The binder covered a helical surface of a HicB-like antitoxin domain from the Terrabacteria group, where hydrophobic side chains lay among polar and charged ones. It was a nanobody, numbered here sequentially along its chain. The structures and the effects on binding were all computed, so they are plausible estimates that no experiment has checked.

The target sequence was: MSEKDIEYYLALPYKVVLHPAQEGGYVAEIPDLPGCLTQGETIEEAINMIQDAKVCWLRSALEDGVEIPEPGQTLDEYSGGSTFVGSQK

The starting nanobody was: QVKLEESGGGLVQAGGSLRLSCAASERTVSYYNMAWFRQAPGAEREFVAVISALGSVTYYADSVKGRFTISRDNAKVTVYLQMNNLKREDTAVYFCAVPRDYGIETDPDDVDYWGQGTQVTVSS

The predicted pose of the binder on its target:
Amino acid sequence: MSEKDIEYYLALPYKVVLHPAQEGGYVAEIPDLPGCLTQGETIEEAINMIQDAKVCWLRSALEDGVEIPEPGQTLDEYSGGSTFVGSQK
Amino acid sequence: QVKLEESGGGLVQAGGSLRLSCAASERTVSYYNMAWFRQAPGAEREFVAVISALGSVTYYADSVKGRFTISRDNAKVTVYLQMNNLKREDTAVYFCAVPRDYGIETDPDDVDYWGQGTQVTVSS
């Protein structure tokens, strides 16, 4: 298995969510990377800036040895919240 | 360790143009912000420009805004400073830098790596 470096994580399909800001512009965030967010005047600017923020977040996490969530990892695997699946696990 | 090597400096007449380059020794530098600073004789080192890792954000000192353009080529792990409409006040040693943090930090005390500098001299 190849080592998970920054290029491994940058290739993963992290979702970007855009929120219109009350004062104009947009806040962009990557929900699976807590605290990874930025703000831009246009959708295009916010999308470009969040990619730079993602690089910074991942670089910092790798340097600090912090576990990096992969897309969907921050959700429970049993997002239904029931125990009816627990027998397999 | 990261080594930064500037090039492109020299003597140029006022009103002229010059393009500085800074090549980094480690590919990992392509995931960091990169900056240019300068130091005139007898002065403190001052901020010139900074570019984010992917190039989506640039920021310039007021004294160079509109005349200088920072850019980068991450395939070559190189940052550039295109300097147009040069003035005698632009005479200085220009340093490439890798700032410690992600932001658009302009404080020389927060730089992790410096190049050795390249001289730019603008003649009358």

Its CDR1 loop lay against the target's Ile6, Glu7, Leu10, Val55, Arg59 and Glu63. CDR2 covered the target's Asn48, Met49, Gln51, Asp52 and Val55, and CDR3 reached its Cys56. Every change below was to the binder, and each round started from the best design so far.

The first round changed tyrosine 31 to tryptophan and asparagine 33 to tyrosine. Tyr31 had rested on the target's Ile6, Leu10 and Val55, hydrogen bonding to Glu7 and, through the backbone, to Arg59; Asn33 had no steady partner. The pair produced tighter predicted binding and was kept. Trp31 traded the Glu7 hydrogen bond for packing, and Tyr33 grazed the target's Cys56. Broader rings probably buried more hydrophobic surface, though neither could be credited alone.

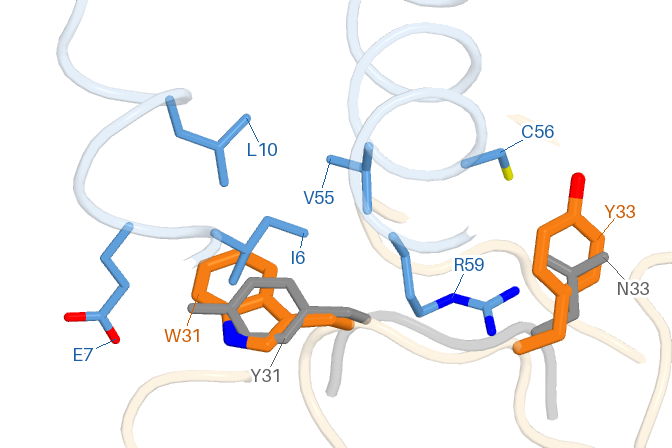
Tyrosine 31 to tryptophan and asparagine 33 to tyrosine near the target's Ile6, Leu10, Val55 and Cys56, with old side chains gray, new ones orange and target residues blue. Dashes in these pictures mark polar contacts in a single prediction; the text follows the consensus of the predictions, so the two can differ.

Next came alanine 53 to proline, where the alanine had made a backbone hydrogen bond to the target's Asp52. This variant was predicted to bind more tightly and was carried forward. Proline, lacking an amide hydrogen, gave up that bond but settled against the target's Val55 and Cys56. Its compact ring probably filled the space while stiffening the loop.

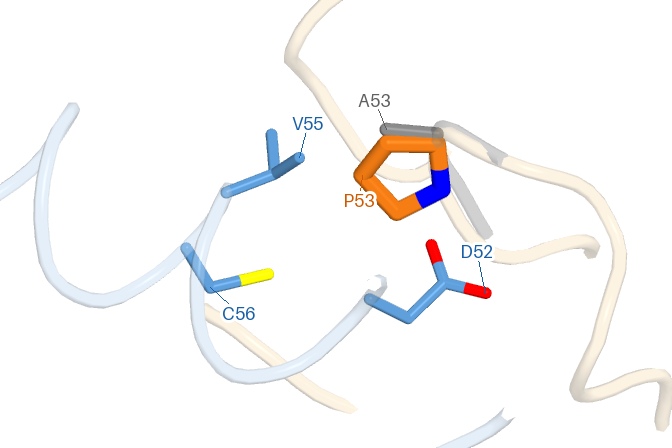
Alanine 53 to proline beside the target's Asp52, Val55 and Cys56.

Round three changed glycine 103 to glutamate, at a CDR3 position without steady target contact. The binder roughly matched the best design so far in predicted affinity, and the change was not kept. The glutamate found no partner either.

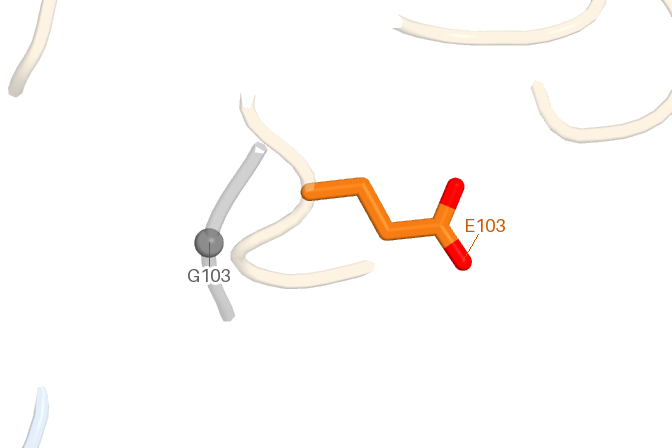
Glycine 103 to glutamate, with no target residue close enough to draw.

Round four combined serine 52 to lysine with proline 53 to asparagine. The binder's Ser52 had hydrogen bonded to the target's Asp52, while Pro53 lay on Val55 and Cys56. The changes were expected to weaken the complex greatly. No reliable binding arrangement emerged. Lysine's charge suited an aspartate, but it may have been too long, and asparagine put a polar group against hydrophobic surface.

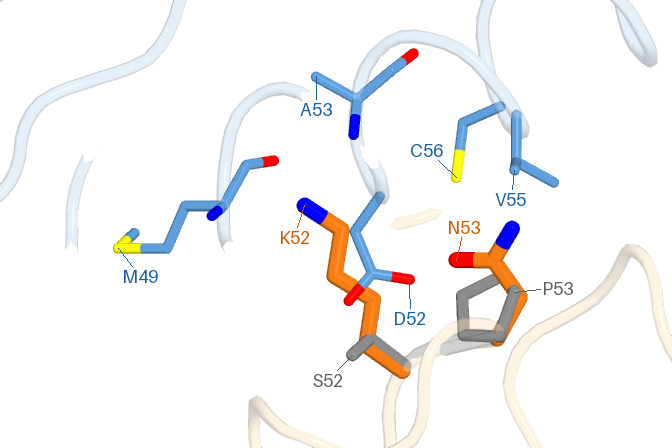
Serine 52 to lysine and proline 53 to asparagine, laid onto the earlier pose near the target's Asp52, Val55 and Cys56.

Round five changed serine 56 to tyrosine, valine 57 to tyrosine, glycine 103 to glutamate and isoleucine 104 to glycine. Ser56 had touched the target's Asn48 and Met49 and hydrogen bonded to Asp52; Val57 had touched Met49; the other two had no steady contacts. The predicted effect was favorable, and all four stayed. Tyr56 covered Asn48 and Asp52, retaining only the backbone hydrogen bond, and Tyr57 lay on Met49. The binder's Trp31 and Asp101 gained packing and a salt bridge, respectively, with the target's Arg59. Positions 103 and 104 still touched nothing, so the gain may have come from the rings or from CDR3 resettling.

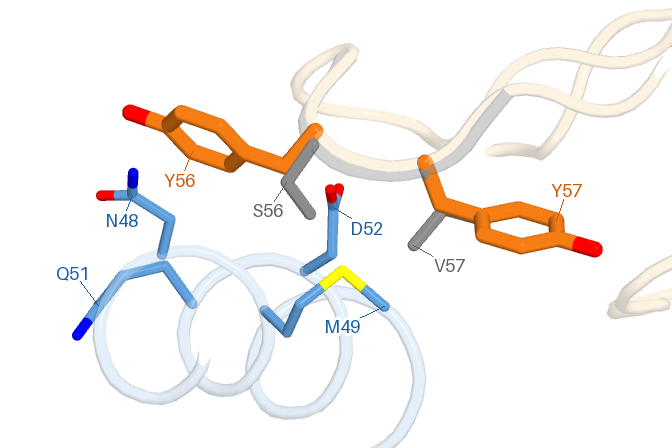
Serine 56 to tyrosine and valine 57 to tyrosine against the target's Asn48, Met49 and Asp52.

Round six tried tryptophan 31 to threonine, proline 53 to alanine, leucine 54 to phenylalanine and aspartate 101 to valine. Between them, these residues had covered the target's hydrophobic patch and held Arg59, with Leu54 against Gln51, Asp52 and Val55. The result was far weaker predicted binding. The model could not place the binder with confidence, plausibly because so many supports were disturbed together.

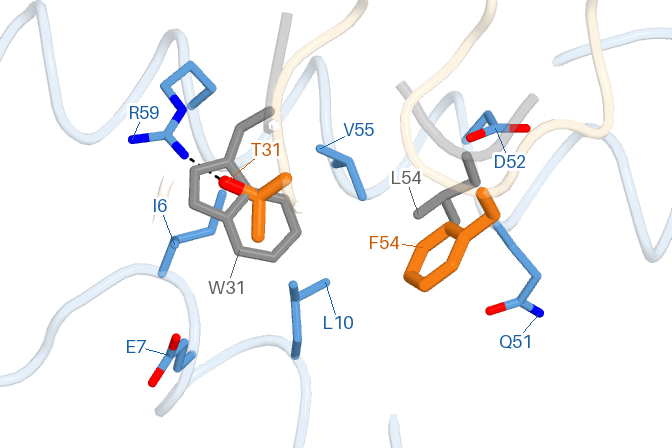
Tryptophan 31 to threonine and leucine 54 to phenylalanine near the target's Ile6, Leu10, Gln51 and Val55.

Round seven paired tryptophan 31 to aspartate with aspartate 101 to serine, replacing the ring that spanned the target's Ile6, Glu7, Leu10, Val55 and Arg59, and the salt bridge to that arginine. This variant was modelled as binding less tightly. Asp31 took over the salt bridge but lost Glu7 and Leu10, and Ser101 had no steady contact. The new charge pair probably repaid only part of the lost packing.

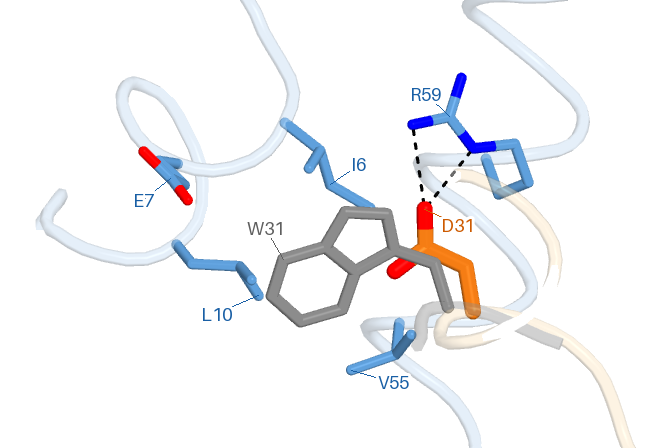
Tryptophan 31 to aspartate among the target's Ile6, Leu10, Val55 and Arg59.

In round eight, the changes were tyrosine 32 to phenylalanine and proline 53 to arginine. Tyr32 had leaned on the target's Arg59 and hydrogen bonded to Glu63; Pro53 sat on Val55 and Cys56. The binder fell far short of the best design so far in predicted affinity. Its placement became uncertain. Phenylalanine lacked the hydroxyl for Glu63, and arginine was probably too large and charged for proline's niche.

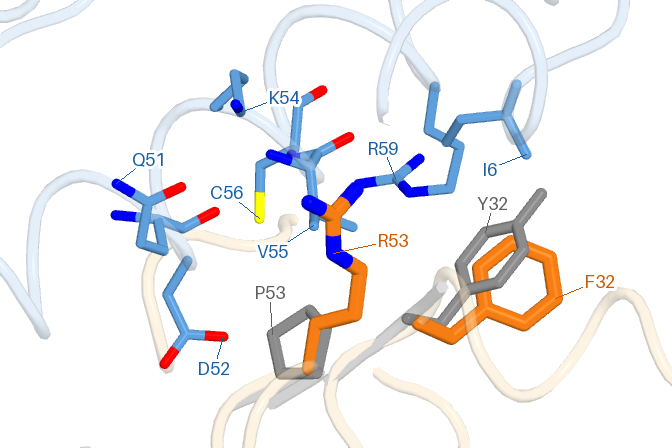
Proline 53 to arginine and tyrosine 32 to phenylalanine, laid onto the earlier pose near the target's Val55, Cys56 and Arg59.

Round nine changed only proline 53 to isoleucine, again opposite the target's Val55 and Cys56. This was expected to weaken the complex substantially. Isoleucine kept both contacts and restored a backbone hydrogen bond to Asp52, yet the binder's Trp31, Tyr33 and Ser52 each lost some packing. Hydrophobicity alone apparently did not suffice; proline's shape and rigidity seemed to position its neighbors.

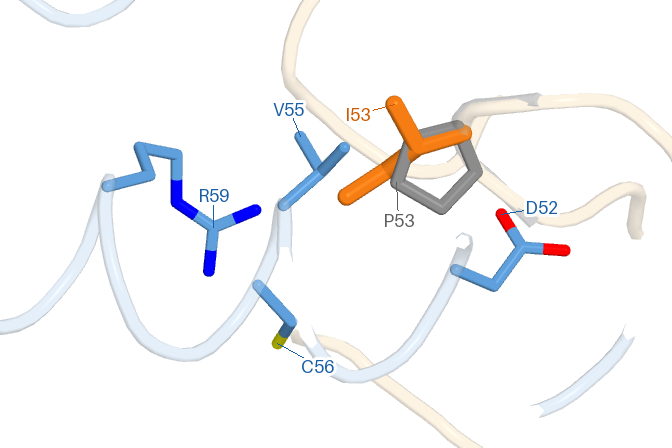
Proline 53 to isoleucine beside the target's Asp52, Val55 and Cys56.

Round ten took serine 52 to lysine and tyrosine 56 to glutamate. Both residues had gripped the target's Asp52, and Tyr56 also covered Asn48. The computed effect on binding was strongly unfavorable. No dependable pose was found; lysine may have crowded the aspartate while glutamate repelled it.

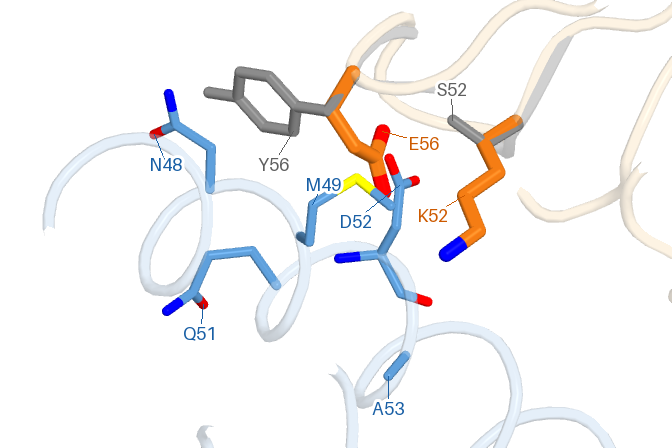
Tyrosine 56 to glutamate and serine 52 to lysine, laid onto the earlier pose near the target's Asn48 and Asp52.

Round eleven changed serine 30 to isoleucine, at a CDR1 position with no steady hold on the target. It yielded tighter predicted binding and was retained. Ile30 made no steady contact either, so the contacts did not explain the gain. It might have steadied the loop beside the binder's Trp31.

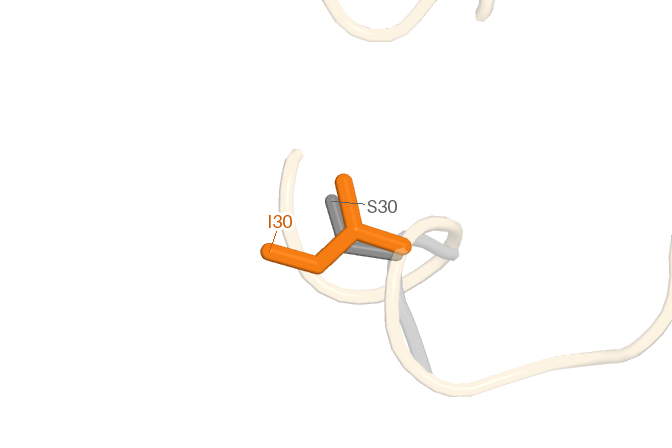
Serine 30 to isoleucine, with no target residue close enough to draw.

Round twelve tested tryptophan 31 to glutamine, replacing the side chain spread over the target's Ile6, Glu7, Leu10, Val55 and Arg59. The variant was predicted to bind much less tightly. Gln31 reached only Ile6 and Arg59, and the binder's Tyr32 stopped packing against Glu63. A slender polar chain apparently could not cover this patch.

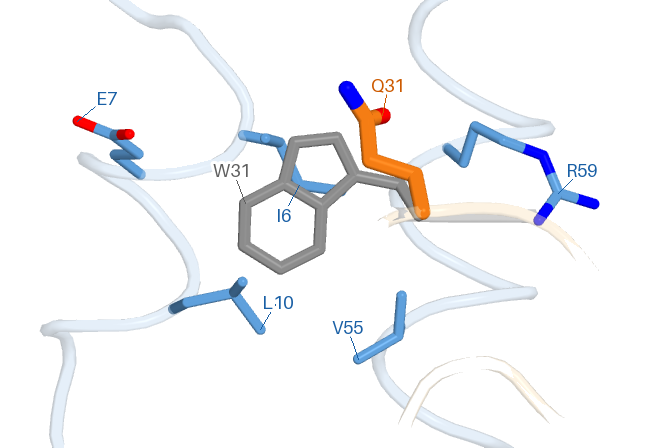
Tryptophan 31 to glutamine near the target's Ile6, Leu10, Val55 and Arg59.

Round thirteen changed glycine 55 to tyrosine, where the glycine had just brushed the target's Asp52. In predicted affinity, this binder trailed the best design so far by a wide margin. Tyr55 gained contacts with the target's Asn48, Gln51 and Asp52, but the pose shifted: the binder's Trp31 lost its backbone hydrogen bond to Arg59, and Pro53 left Cys56. The added bulk seemed to buy local contacts at the expense of the overall fit.

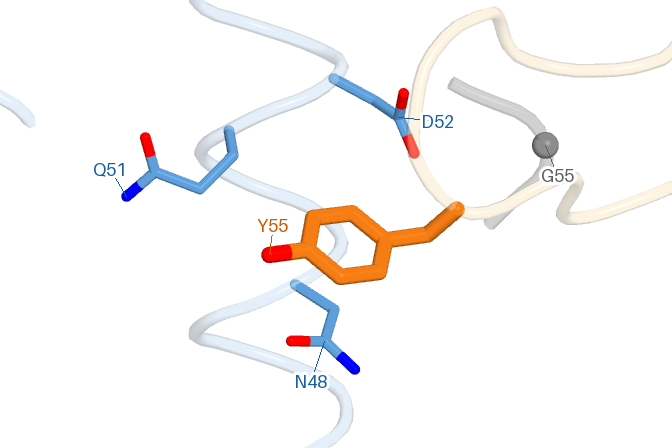
Glycine 55 to tyrosine beside the target's Asn48, Gln51 and Asp52.

Round fourteen combined serine 52 to aspartate, leucine 54 to phenylalanine, tyrosine 56 to methionine and tyrosine 102 to phenylalanine. The first three had surrounded the target's Asp52, while Tyr102 no longer had a steady contact. The set was expected to weaken the complex severely. The binder could not be placed reliably. Repulsion between facing aspartates was one plausible cause among several.

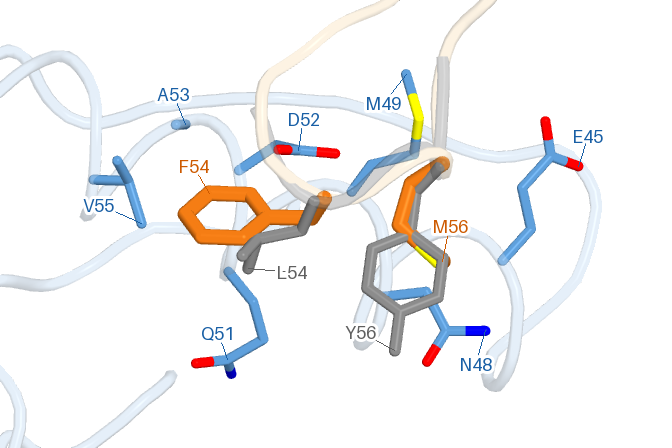
Tyrosine 56 to methionine and leucine 54 to phenylalanine, laid onto the earlier pose near the target's Asn48, Gln51, Asp52 and Val55.

Round fifteen isolated serine 52 to valine, at the residue hydrogen bonded to the target's Asp52. The predicted effect was sharply unfavorable. Even this modest substitution left no trustworthy pose. With the lysine and aspartate variants, it suggested that the site needed both small size and a hydroxyl.

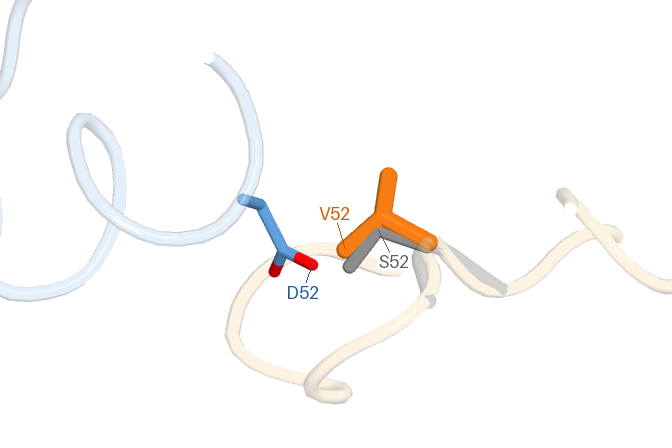
Serine 52 to valine, laid onto the earlier pose beside the target's Asp52.

Round sixteen paired tryptophan 31 to phenylalanine with tyrosine 56 to arginine. Trp31 had covered the patch around the target's Leu10, and Tyr56 its Asn48 and Asp52. The changes produced much weaker predicted binding. The pose was unresolved, so I could not tell whether the smaller ring, the long charged chain or both were responsible.

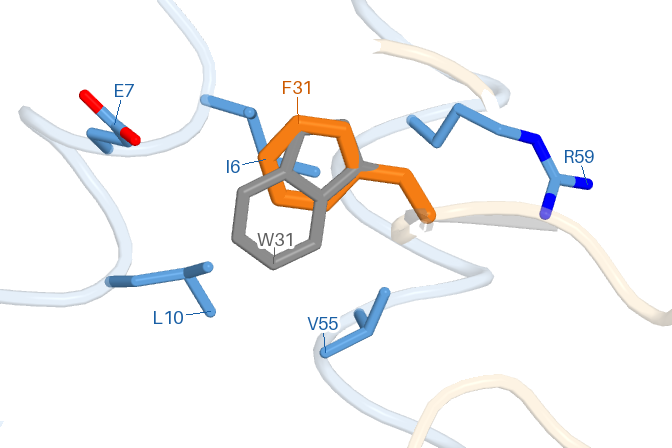
Tryptophan 31 to phenylalanine, laid onto the earlier pose near the target's Ile6, Leu10, Val55 and Arg59.

Round seventeen changed tyrosine 32 to aspartate and glycine 55 to glutamine. Tyr32 had engaged the target's Arg59 and Glu63, and Gly55 had skimmed Asp52. This variant was computed to bind far less tightly. Asp32 formed a salt bridge with Arg59 but abandoned Glu63, and Gln55 added little. As with tyrosine at 55, the binder lost Trp31's backbone hydrogen bond and Pro53's contact with Cys56, hinting that the loop needed its glycine.

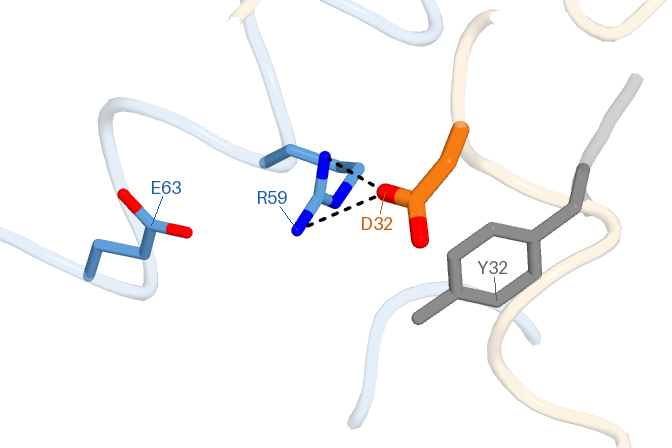
Tyrosine 32 to aspartate near the target's Arg59 and Glu63.

Round eighteen tried tyrosine 33 to tryptophan and tyrosine 57 to phenylalanine, which had rested on the target's Cys56 and Met49 respectively. The binder was predicted to underperform the best design so far. Both contacts survived and Phe57 also reached Asp52, so the contacts offered no clear explanation.

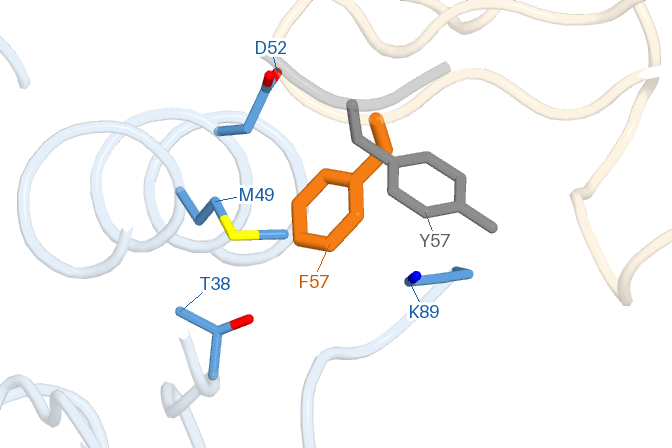
Tyrosine 57 to phenylalanine near the target's Met49 and Asp52.

Round nineteen changed tryptophan 31 to isoleucine and leucine 54 to methionine. The two had met at the target's Val55, Trp31 extending toward Leu10 and Leu54 toward Gln51 and Asp52. The pair was expected to weaken the complex markedly. Met54 reproduced leucine's contacts, whereas Ile31 missed Glu7 and Leu10, and the binder's Tyr32 lost its packing on Glu63. That suggested, without proving, that isoleucine was too small.

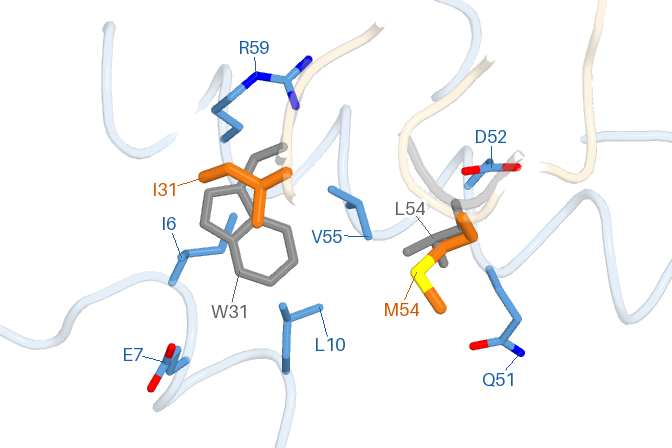
Tryptophan 31 to isoleucine and leucine 54 to methionine near the target's Ile6, Leu10, Asp52 and Val55.

The best design overall came from round eleven and carried Ile30, Trp31, Tyr33, Pro53, Tyr56, Tyr57, Glu103 and Gly104. It had a confidently modelled interface and was predicted to bind far better than the starting nanobody.

Its sequence was: QVKLEESGGGLVQAGGSLRLSCAASERTVIWYYMAWFRQAPGAEREFVAVISPLGYYTYYADSVKGRFTISRDNAKVTVYLQMNNLKREDTAVYFCAVPRDYEGETDPDDVDYWGQGTQVTVSS

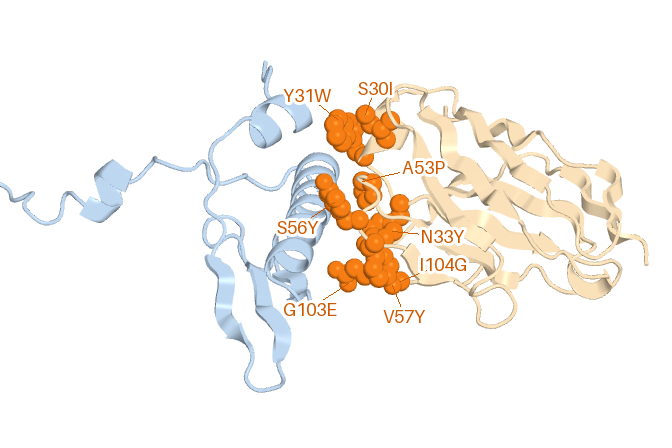
The final complex, with the target pale blue, the binder pale orange and side chains that differ from the start as orange spheres.

For this target, the predictions favored an interface carried by CDR1 and CDR2. CDR1 wanted a broad tryptophan at 31 over the target's Ile6, Leu10 and Val55, with tyrosines at 32 for Arg59 and Glu63 and at 33 for Cys56. CDR2 wanted a small hydroxyl at 52 for the target's Asp52, a rigid proline at 53 on Val55 and Cys56, and room-saving glycine at 55. Leucine at 54 and tyrosines at 56 and 57 completed the cover from Gln51 to Asn48 and Met49, though these were never tested singly. Isoleucine at 30 helped without a steady contact. The predictions argued against shrinking position 31, crowding 52, 53 or 55, placing charges around the target's Asp52, and trading aromatic packing for a salt bridge.